The target is the CRISPR system Cms protein Csm2 from Desulfobacterales, with the sequence: MNFWKDKEKGHVNAELFSKEAERMAEKLGNEGKNFKGKIDKNKSSQIRKFYDELVRLADEVRHAPERWPLIEPRVHMLVAKAAYASGRGLVSDGFRGFIQDGATSVSNPEELQIWKDYFESIIGFFKMKYPKD

The starting design is a 93-residue minibinder: QKKYKLILKQEFVFDDDDDDDDDDDDDDDEDEKEEEFRRIFIEELASTLQANGYGLRIFDENGKVILQSDEPNSPVNVNTKSKVLTVEIFRPQ

The two are predicted to dock like this:
């Protein structure tokens, strides 16, 4: 997961919030469809549970950046939760991989904020394409 | 002298779906599947945290040790019937 266009200048990879988010939303929809074309995996209610936790972690570290070493392991715990949800058939393997890639790529509070905003953009495109899942 | 410091203690409560059904007809396949899903959680949690330099201990609801990252013979693929796990995470020195 590439957060930066230019890390030294603090330039965020803006494609995360447009092209990349739309592509991921389409992937999750395609993987989430059953043989009748209805969203069965990756329902908004399921993927939002992960987004809501990511928001909580991002808010905690934003208010207290010095606590990053205590918050970081909770970011990593999302990977196990996604694996459990995938095993139960609630989310696709592509979603599990998205969580794994994000959690292993984030190394500081700023990258956690960027990942949160990327995830928010994905949900936006997903709801646009699947408003009644 | 290396000492590990406890930095997080968290409970995980697994699936407590609708339990209004009073009949004794158990679906053994569903119980085995839920144990497998809990094992997947434990394996992935341990793999991810250890790869990032954290120590961990996992306990069942009775306080029995399921996994210790500092024990060479600790089972990694432990199936558990417990619906509650306590996870302790340690920062290395």
């Amino acid at each position: 997961m590439n957060f930066w266009k230019d890390k030294e200048k603090g330039h965020v990879n803006a494609e995360l919030f447009s092209k990349e988010a739309e592509r991921m939303a389409e992937k999750l929809g395609n993987e989430g469809k059953n043989f009748k074309g209805k969203i069965d995996k990756n329902k908004s209610s399921q993927i939002r549970k992960f987004y809501d936790e990511l928001v909580r972690l991002a808010d905690e570290v934003r208010h207290a950046p010095e606590r990053w070493p205590l918050i970081e392991p909770r970011v990593h715990m999302l990977v196990a939760k996604a694996a459990y949800a995938s095993g139960r058939g609630l989310v696709s393997d592509g979603f599990r991989g998205f969580i794994q890639d994000g959690a292993t790529s984030v190394s500081n509070p700023e990258e956690l904020q960027i990942w949160k905003d990327y995830f928010e953009s994905i949900i936006g495109f997903f709801k646009m394409k699947y408003p009644k899942d | 002298q290396k000492k590990y410091k406890l930095i997080l203690k968290q409970e995980f409560v697994f699936d407590d779906d609708d339990d209004d059904d009073d009949d004794d007809d158990d679906d053994d396949d569903e119980d085995e599947k839920e144990e497998e899903f809990r094992r997947i959680f434990i394996e992935e949690l341990a793999s991810t945290l250890q790869a990032n330099g954290y120590g961990l201990r996992i306990f069942d609801e009775n306080g029995k040790v399921i996994l210790q990252s500092d024990e060479p013979n600790s089972p990694v693929n432990v199936n558990t019937k417990s619906k509650v796990l306590t996870v302790e995470i340690f920062r290395p020195q």

The site lies on helices of Csm2. The binder's first helix runs along target Pro73, His76, Met77, Val79, Ala80, Lys81, Ala83 and Tyr84, flanked by binder strands and loops. Target Leu70 and Glu72 lie toward one end of this largely nonpolar surface, and target Gly87 and Arg88 at the other.

Nothing here is measured: all structures and effects on binding are computed predictions. Each candidate carries script-chosen mutations in the binder and is compared with the baseline, the best design up to that point.

## Candidate 1

Isoleucine 7 to valine is combined with threonine 48 to leucine. Ile7, on the first strand, rests on target Leu70, and Thr48, in the helix, lies against target His76 and Val79. The candidate is predicted to bind far worse and is dropped. Val7 still reaches target Leu70, but Leu48 loses target His76, and binder Glu44 leaves target Ala83. The larger leucine may disturb how the helix sits, although the two mutations are not separated.

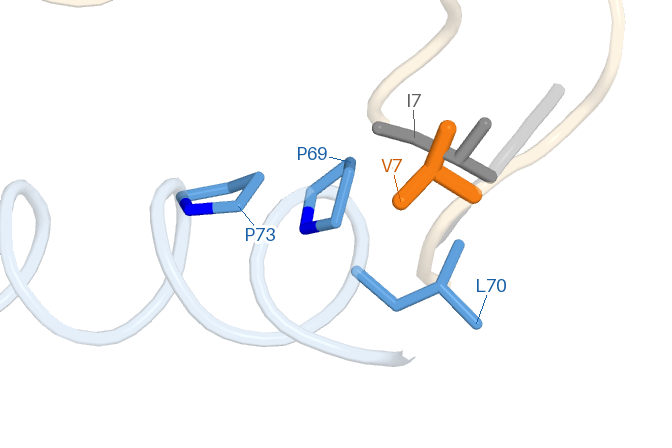
Isoleucine 7 to valine, with the old side chain in gray, the new one in orange, and target Pro69, Leu70 and Pro73 in blue. These views use one predicted model apiece and draw its polar contacts as dashes; the text counts only contacts that most of the models share.

## Candidate 2

Tyrosine 54 to phenylalanine removes the hydroxyl from a loop residue that hydrogen-bonds to target Glu72 and leans on target Pro73. Predicted binding is essentially unchanged, and the baseline keeps its tyrosine. Phe54 preserves the proline contact without the hydrogen bond, suggesting that the ring matters more than the hydroxyl.

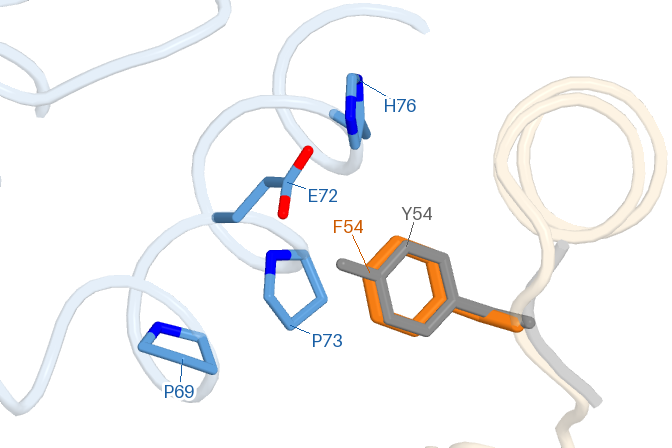
Tyrosine 54 to phenylalanine, beside target Pro69, Glu72, Pro73 and His76.

## Candidate 3

Arginine 91 to lysine alters a residue on the fourth strand that only grazes target Pro69. This candidate is predicted to bind better and becomes the baseline. Lys91 keeps both the positive charge and the marginal contact, so the contacts do not explain the gain.

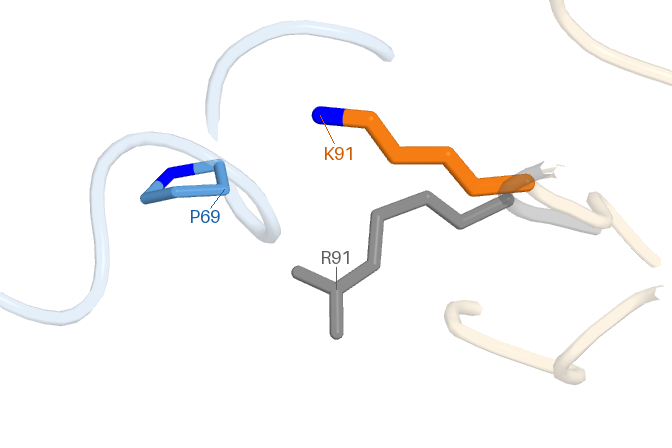
Arginine 91 to lysine, near target Pro69.

## Candidate 4

Threonine 48 to isoleucine accompanies isoleucine 58 to valine. Thr48 touches target His76 and Val79, whereas Ile58, on the second strand, has no lasting contact with the target. The modelled interface deteriorates, and neither mutation is kept. Ile48 retains target His76 but loses Val79, and Val58 stays out of contact. Either a poorer fit at position 48 or altered packing within the binder could be responsible.

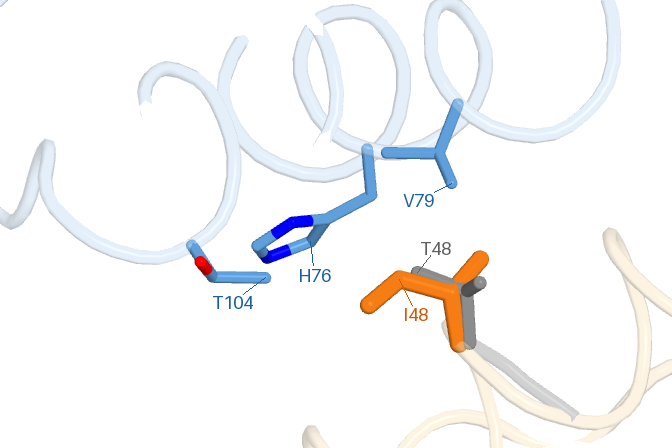
Threonine 48 to isoleucine, with target His76, Val79 and Thr104.

## Candidate 5

Glutamate 34 to histidine is paired with threonine 48 to isoleucine. Glu34, in the helix, forms a hydrogen bond to target Tyr84 and a salt bridge with target Arg88, while Thr48 meets target His76 and Val79. The pair is expected neither to help nor to hurt, so the baseline stands. His34 has no steady partner on the target, and Ile48 this time holds both of the threonine's contacts. The glutamate's polar bonds may be dispensable, though opposing effects of the two mutations could also cancel.

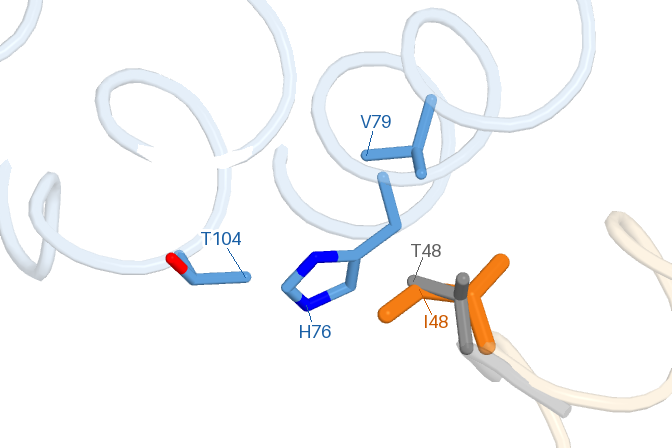
Threonine 48 to isoleucine in this candidate, alongside target His76, Val79 and Thr104.

## Candidate 6

The mutations are glutamine 10 to valine and threonine 48 to leucine. Gln10, on the first strand, brushes target Arg74 and Met77, and Thr48 sits on target His76 and Val79. Together they are predicted to destabilize the complex severely, and both are discarded. The binder cannot be placed reliably, so its new contacts are unknown. Leu48 has now appeared in two large setbacks with different partners, which implicates it without isolating it.

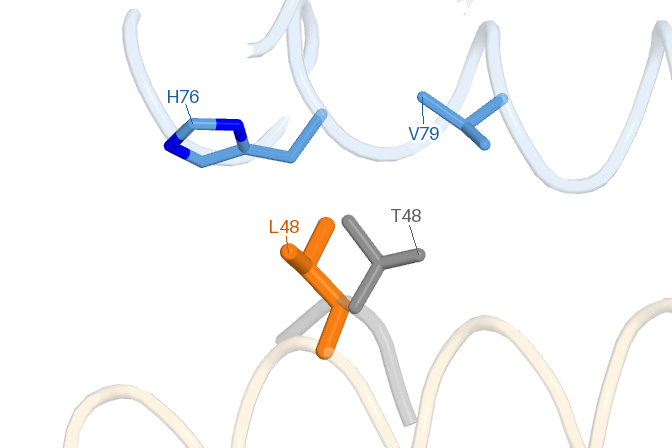
Threonine 48 to leucine near target His76 and Val79, with the variant superimposed on the earlier design's pose.

## Candidate 7

Glutamate 61 to lysine reverses the charge of a loop residue that makes no persistent contact with the target. The candidate is predicted to bind about as well as the baseline and is not adopted. Lys61 is equally uninvolved, so the charge here probably matters little to the interface.

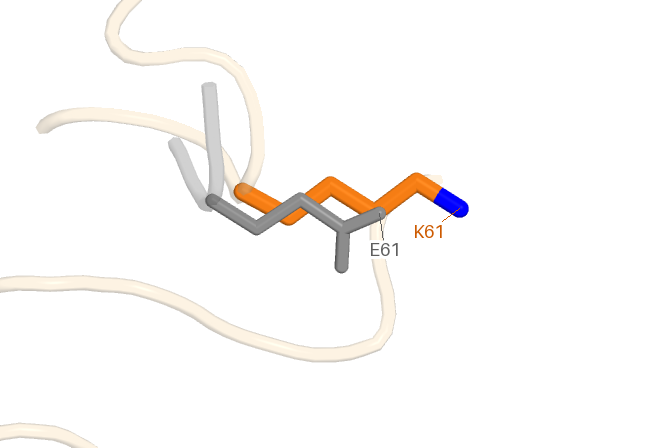
Glutamate 61 to lysine, with no target residue near enough to draw.

## Candidate 8

Glutamate 34 to histidine now comes with phenylalanine 37 to tyrosine. Glu34 bonds to target Tyr84 and Arg88, and Phe37, a helical turn away, lies across target Tyr84, Gly87 and Arg88. The modelled interface improves, and both mutations enter the baseline. His34 again gives up the glutamate's bonds, while Tyr37 covers the same residues as phenylalanine. A ring with a polar tip may suit this edge of the site, but no new hydrogen bond is evident, and neither mutation can be credited alone.

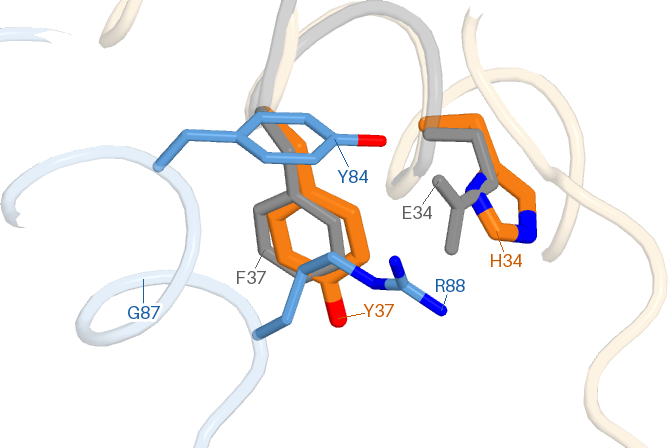
Phenylalanine 37 to tyrosine and glutamate 34 to histidine, with target Tyr84, Gly87 and Arg88.

## Candidate 9

Glutamate 35 to isoleucine and serine 47 to glutamate change two helix residues that have no steady contact with the target. The candidate is predicted to bind more tightly, and both are carried forward. Neither new side chain engages the target. Elsewhere, binder Asp15 gains a backbone hydrogen bond to target Tyr84, and binder Leu8 loses a contact with target Met77. The benefit is probably indirect, perhaps through the stability or position of the helix, since glutamate generally favors helices more than serine does.

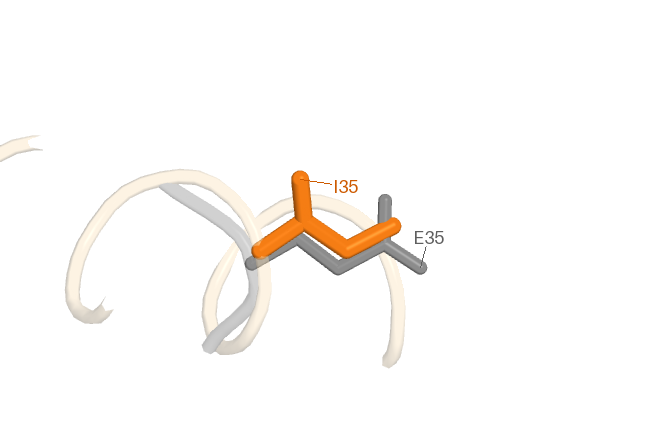
Glutamate 35 to isoleucine, with no target residue within drawing range.

## Candidate 10

Phenylalanine 41 to tryptophan enlarges a helix residue nestled against target Ala80, Lys81 and Tyr84. The mutation is expected to hurt binding and is not retained. Trp41 keeps target Ala80 and Tyr84, but both it and binder Phe12 lose target Lys81. The backbone hydrogen bond from binder Asp15 to target Tyr84 also disappears. The larger ring seems to unsettle its neighbors in a space that fits phenylalanine.

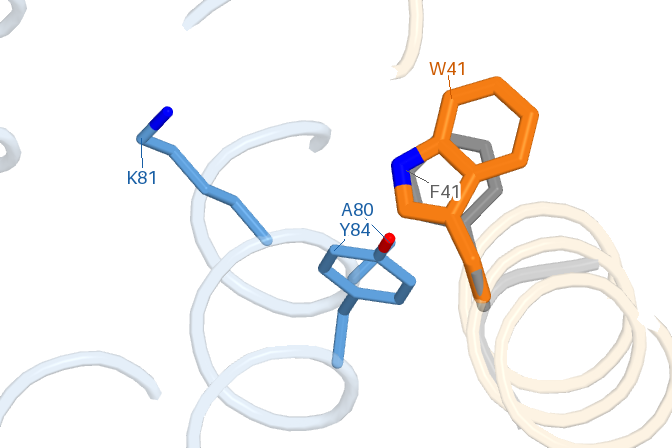
Phenylalanine 41 to tryptophan, among target Ala80, Lys81 and Tyr84.

## Candidate 11

Tyrosine 54 to glutamine puts a flexible polar side chain where the tyrosine bonds to target Glu72 and covers target Pro73. The candidate is predicted to bind more weakly, so Tyr54 stays. Gln54 only skims target Pro73 and His76, and binder Leu49 loses the proline, although binder Ile7 picks it up. Given that phenylalanine is tolerated, the likely loss is the packing of an aromatic face against proline.

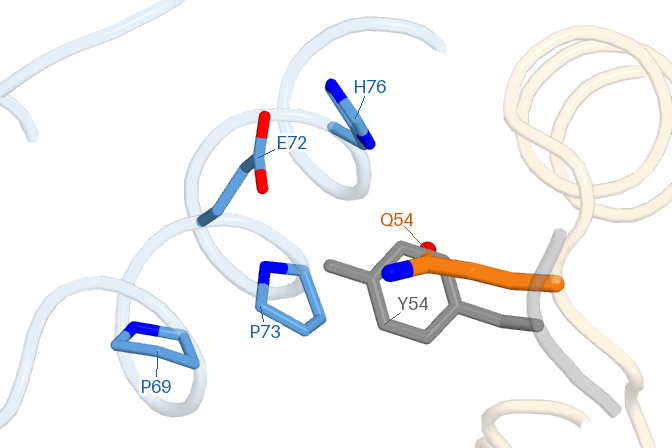
Tyrosine 54 to glutamine, with target Pro69, Glu72, Pro73 and His76.

## Candidate 12

Isoleucine 42 to methionine affects a helix position with no sustained target contact. It is predicted to destabilize the complex and is set aside. Met42 does not engage the target either, but binder Leu8 regains target Met77 and binder Asp15 loses its backbone bond to target Tyr84. This reverses the shifts seen in candidate 9, hinting that packing within the binder influences how its loop meets the target.

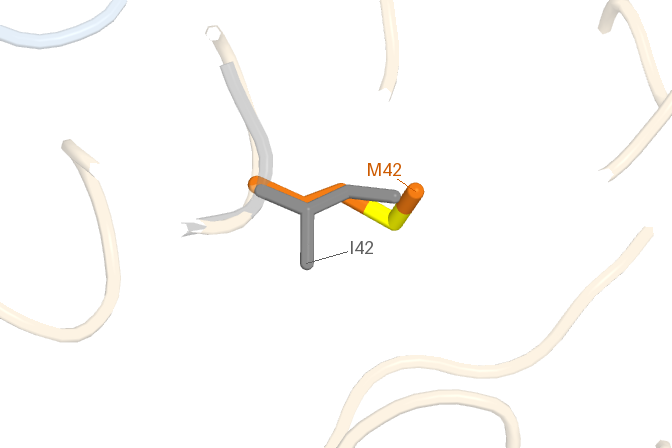
Isoleucine 42 to methionine, with no target residue close enough to show.

## Candidate 13

Leucine 8 to phenylalanine is joined by asparagine 52 to leucine. Leu8, on the first strand, contacts target Arg74, and Asn52, in the helix, contacts target His76. The candidate is predicted to bind worse, leaving the baseline in place. Phe8 spans target Arg74 and Met77, Leu52 stays on target His76, and binder Tyr54 gains a hydrogen bond to the backbone of target Pro69. However, binder Thr48 loses target Val79, and binder Asp15 loses its backbone bond to target Tyr84. The added contacts apparently do not make up for these losses.

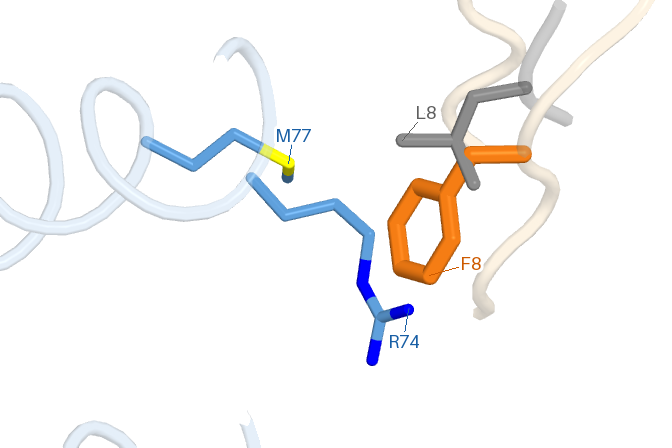
Leucine 8 to phenylalanine, next to target Arg74 and Met77.

## Candidate 14

Phenylalanine 14 to lysine is made together with threonine 48 to tyrosine. Phe14, in a loop, rests against target Tyr84, and Thr48 against target His76 and Val79. The modelled interface deteriorates sharply, and the pair is dropped. No dependable binding arrangement emerges. Removing an aromatic contact and crowding position 48 are both plausible causes.

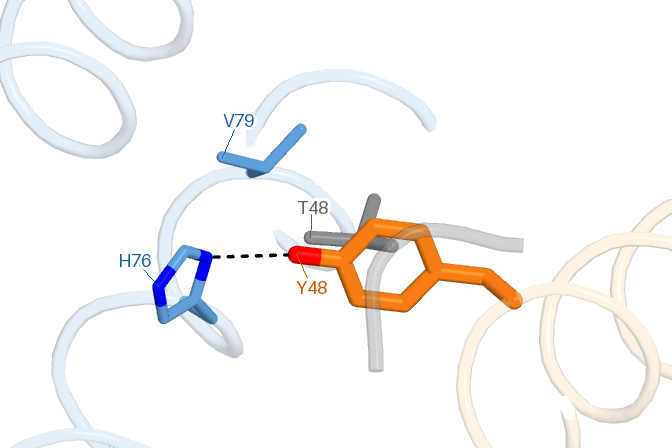
Threonine 48 to tyrosine, with target His76 and Val79.

## Candidate 15

Phenylalanine 14 to serine and aspartate 15 to asparagine alter adjacent loop residues. Phe14 touches target Tyr84, and Asp15 makes backbone hydrogen bonds to target Tyr84 and Arg88. The candidate is predicted to bind far more weakly and is rejected. Its position on the target is too uncertain for contacts to be assigned. Both candidates lacking Phe14 fare badly, suggesting that its ring matters, although losing a negative charge near target Arg88 may contribute here.

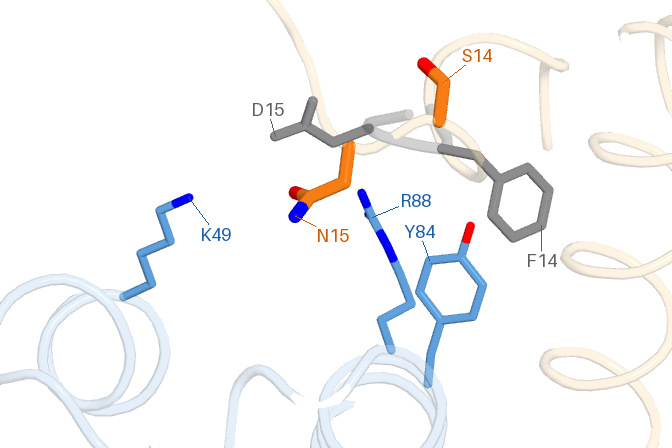
Aspartate 15 to asparagine and phenylalanine 14 to serine, with target Lys49, Tyr84 and Arg88.

## Candidate 16

Leucine 45 to isoleucine is coupled with tyrosine 54 to arginine. Leu45, in the helix, lies on target Met77 and Ala80, while Tyr54 engages target Glu72 and Pro73. The combination is expected to hurt binding greatly and is not kept. Ile45 loses target Met77, and Arg54 leaves the proline and scarcely reaches target Glu72, despite their opposite charges. Binder Phe41 also loses target Lys81 and Tyr84, and binder Thr48 loses target Val79. New contacts from binder Leu8 to target Met77 and binder Asp16 to target Tyr84 do not compensate. Altered branching at position 45 and the missing ring at 54 may both loosen the helix's fit.

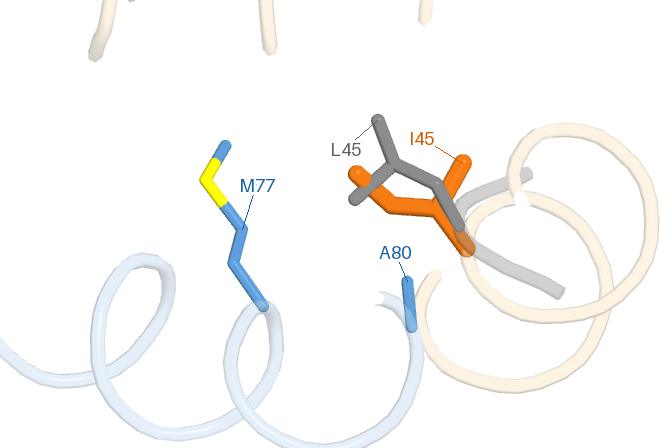
Leucine 45 to isoleucine, beside target Met77 and Ala80.

## Candidate 17

Aspartate 19 to glycine is paired with tyrosine 37 to arginine. Asp19, in the acidic loop, forms a salt bridge with target Arg88, and Tyr37 covers target Tyr84, Gly87 and Arg88. The candidate is predicted to bind worse, and the baseline holds. Gly19 has no steady target contact, while Arg37 keeps target Tyr84 and Arg88 but loses Gly87. Removing a negative charge and placing a positive one close to target Arg88 probably makes the local electrostatics less favorable.

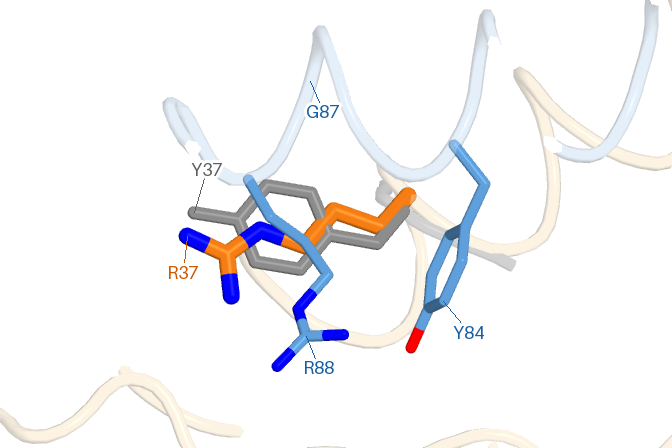
Tyrosine 37 to arginine, with target Tyr84, Gly87 and Arg88.

## The final design

The best design is candidate 9, which is predicted to bind far better than the starting design, with a confidently modelled interface. It carries glutamate 34 to histidine, glutamate 35 to isoleucine, phenylalanine 37 to tyrosine, serine 47 to glutamate and arginine 91 to lysine. Of these, only Tyr37 is in steady contact with the target.

Its sequence is: QKKYKLILKQEFVFDDDDDDDDDDDDDDDEDEKHIEYRRIFIEELAETLQANGYGLRIFDENGKVILQSDEPNSPVNVNTKSKVLTVEIFKPQ

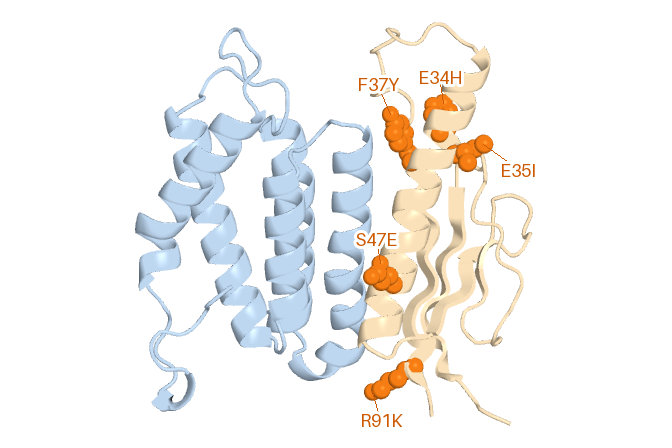
The whole final complex, with the target in pale blue, the binder in pale orange, and side chains that differ from the start as orange spheres.

## What the predictions favor

The predictions favor a closely fitting, mostly nonpolar helix face. Binder Phe41 lies on target Ala80, Lys81 and Tyr84, binder Leu45 on target Met77 and Ala80, and the small binder Thr48 on target His76 and Val79. Binder Ile40, Glu44 and Leu49, with Ile89 on the fourth strand, add to this surface but are untested.

Aromatic rings appear to suit both ends of the site. Binder position 54 takes tyrosine or phenylalanine against target Pro73, and binder Phe14 and Tyr37 both meet target Tyr84. Near target Arg88 the predictions favor an acidic loop, with binder Asp18 and Asp19 forming salt bridges and Asp15 making backbone hydrogen bonds, whereas the salt bridge from binder Glu34 can be spared.

The clearest things to avoid in the binder, each tested alone, are tryptophan at 41, glutamine at 54 and methionine at 42, even though the last has no steady target contact. Paired mutations argue, less directly, against leucine or tyrosine at 48, replacing Phe14, combining isoleucine at 45 with arginine at 54, and making the binder more positive beside target Arg88.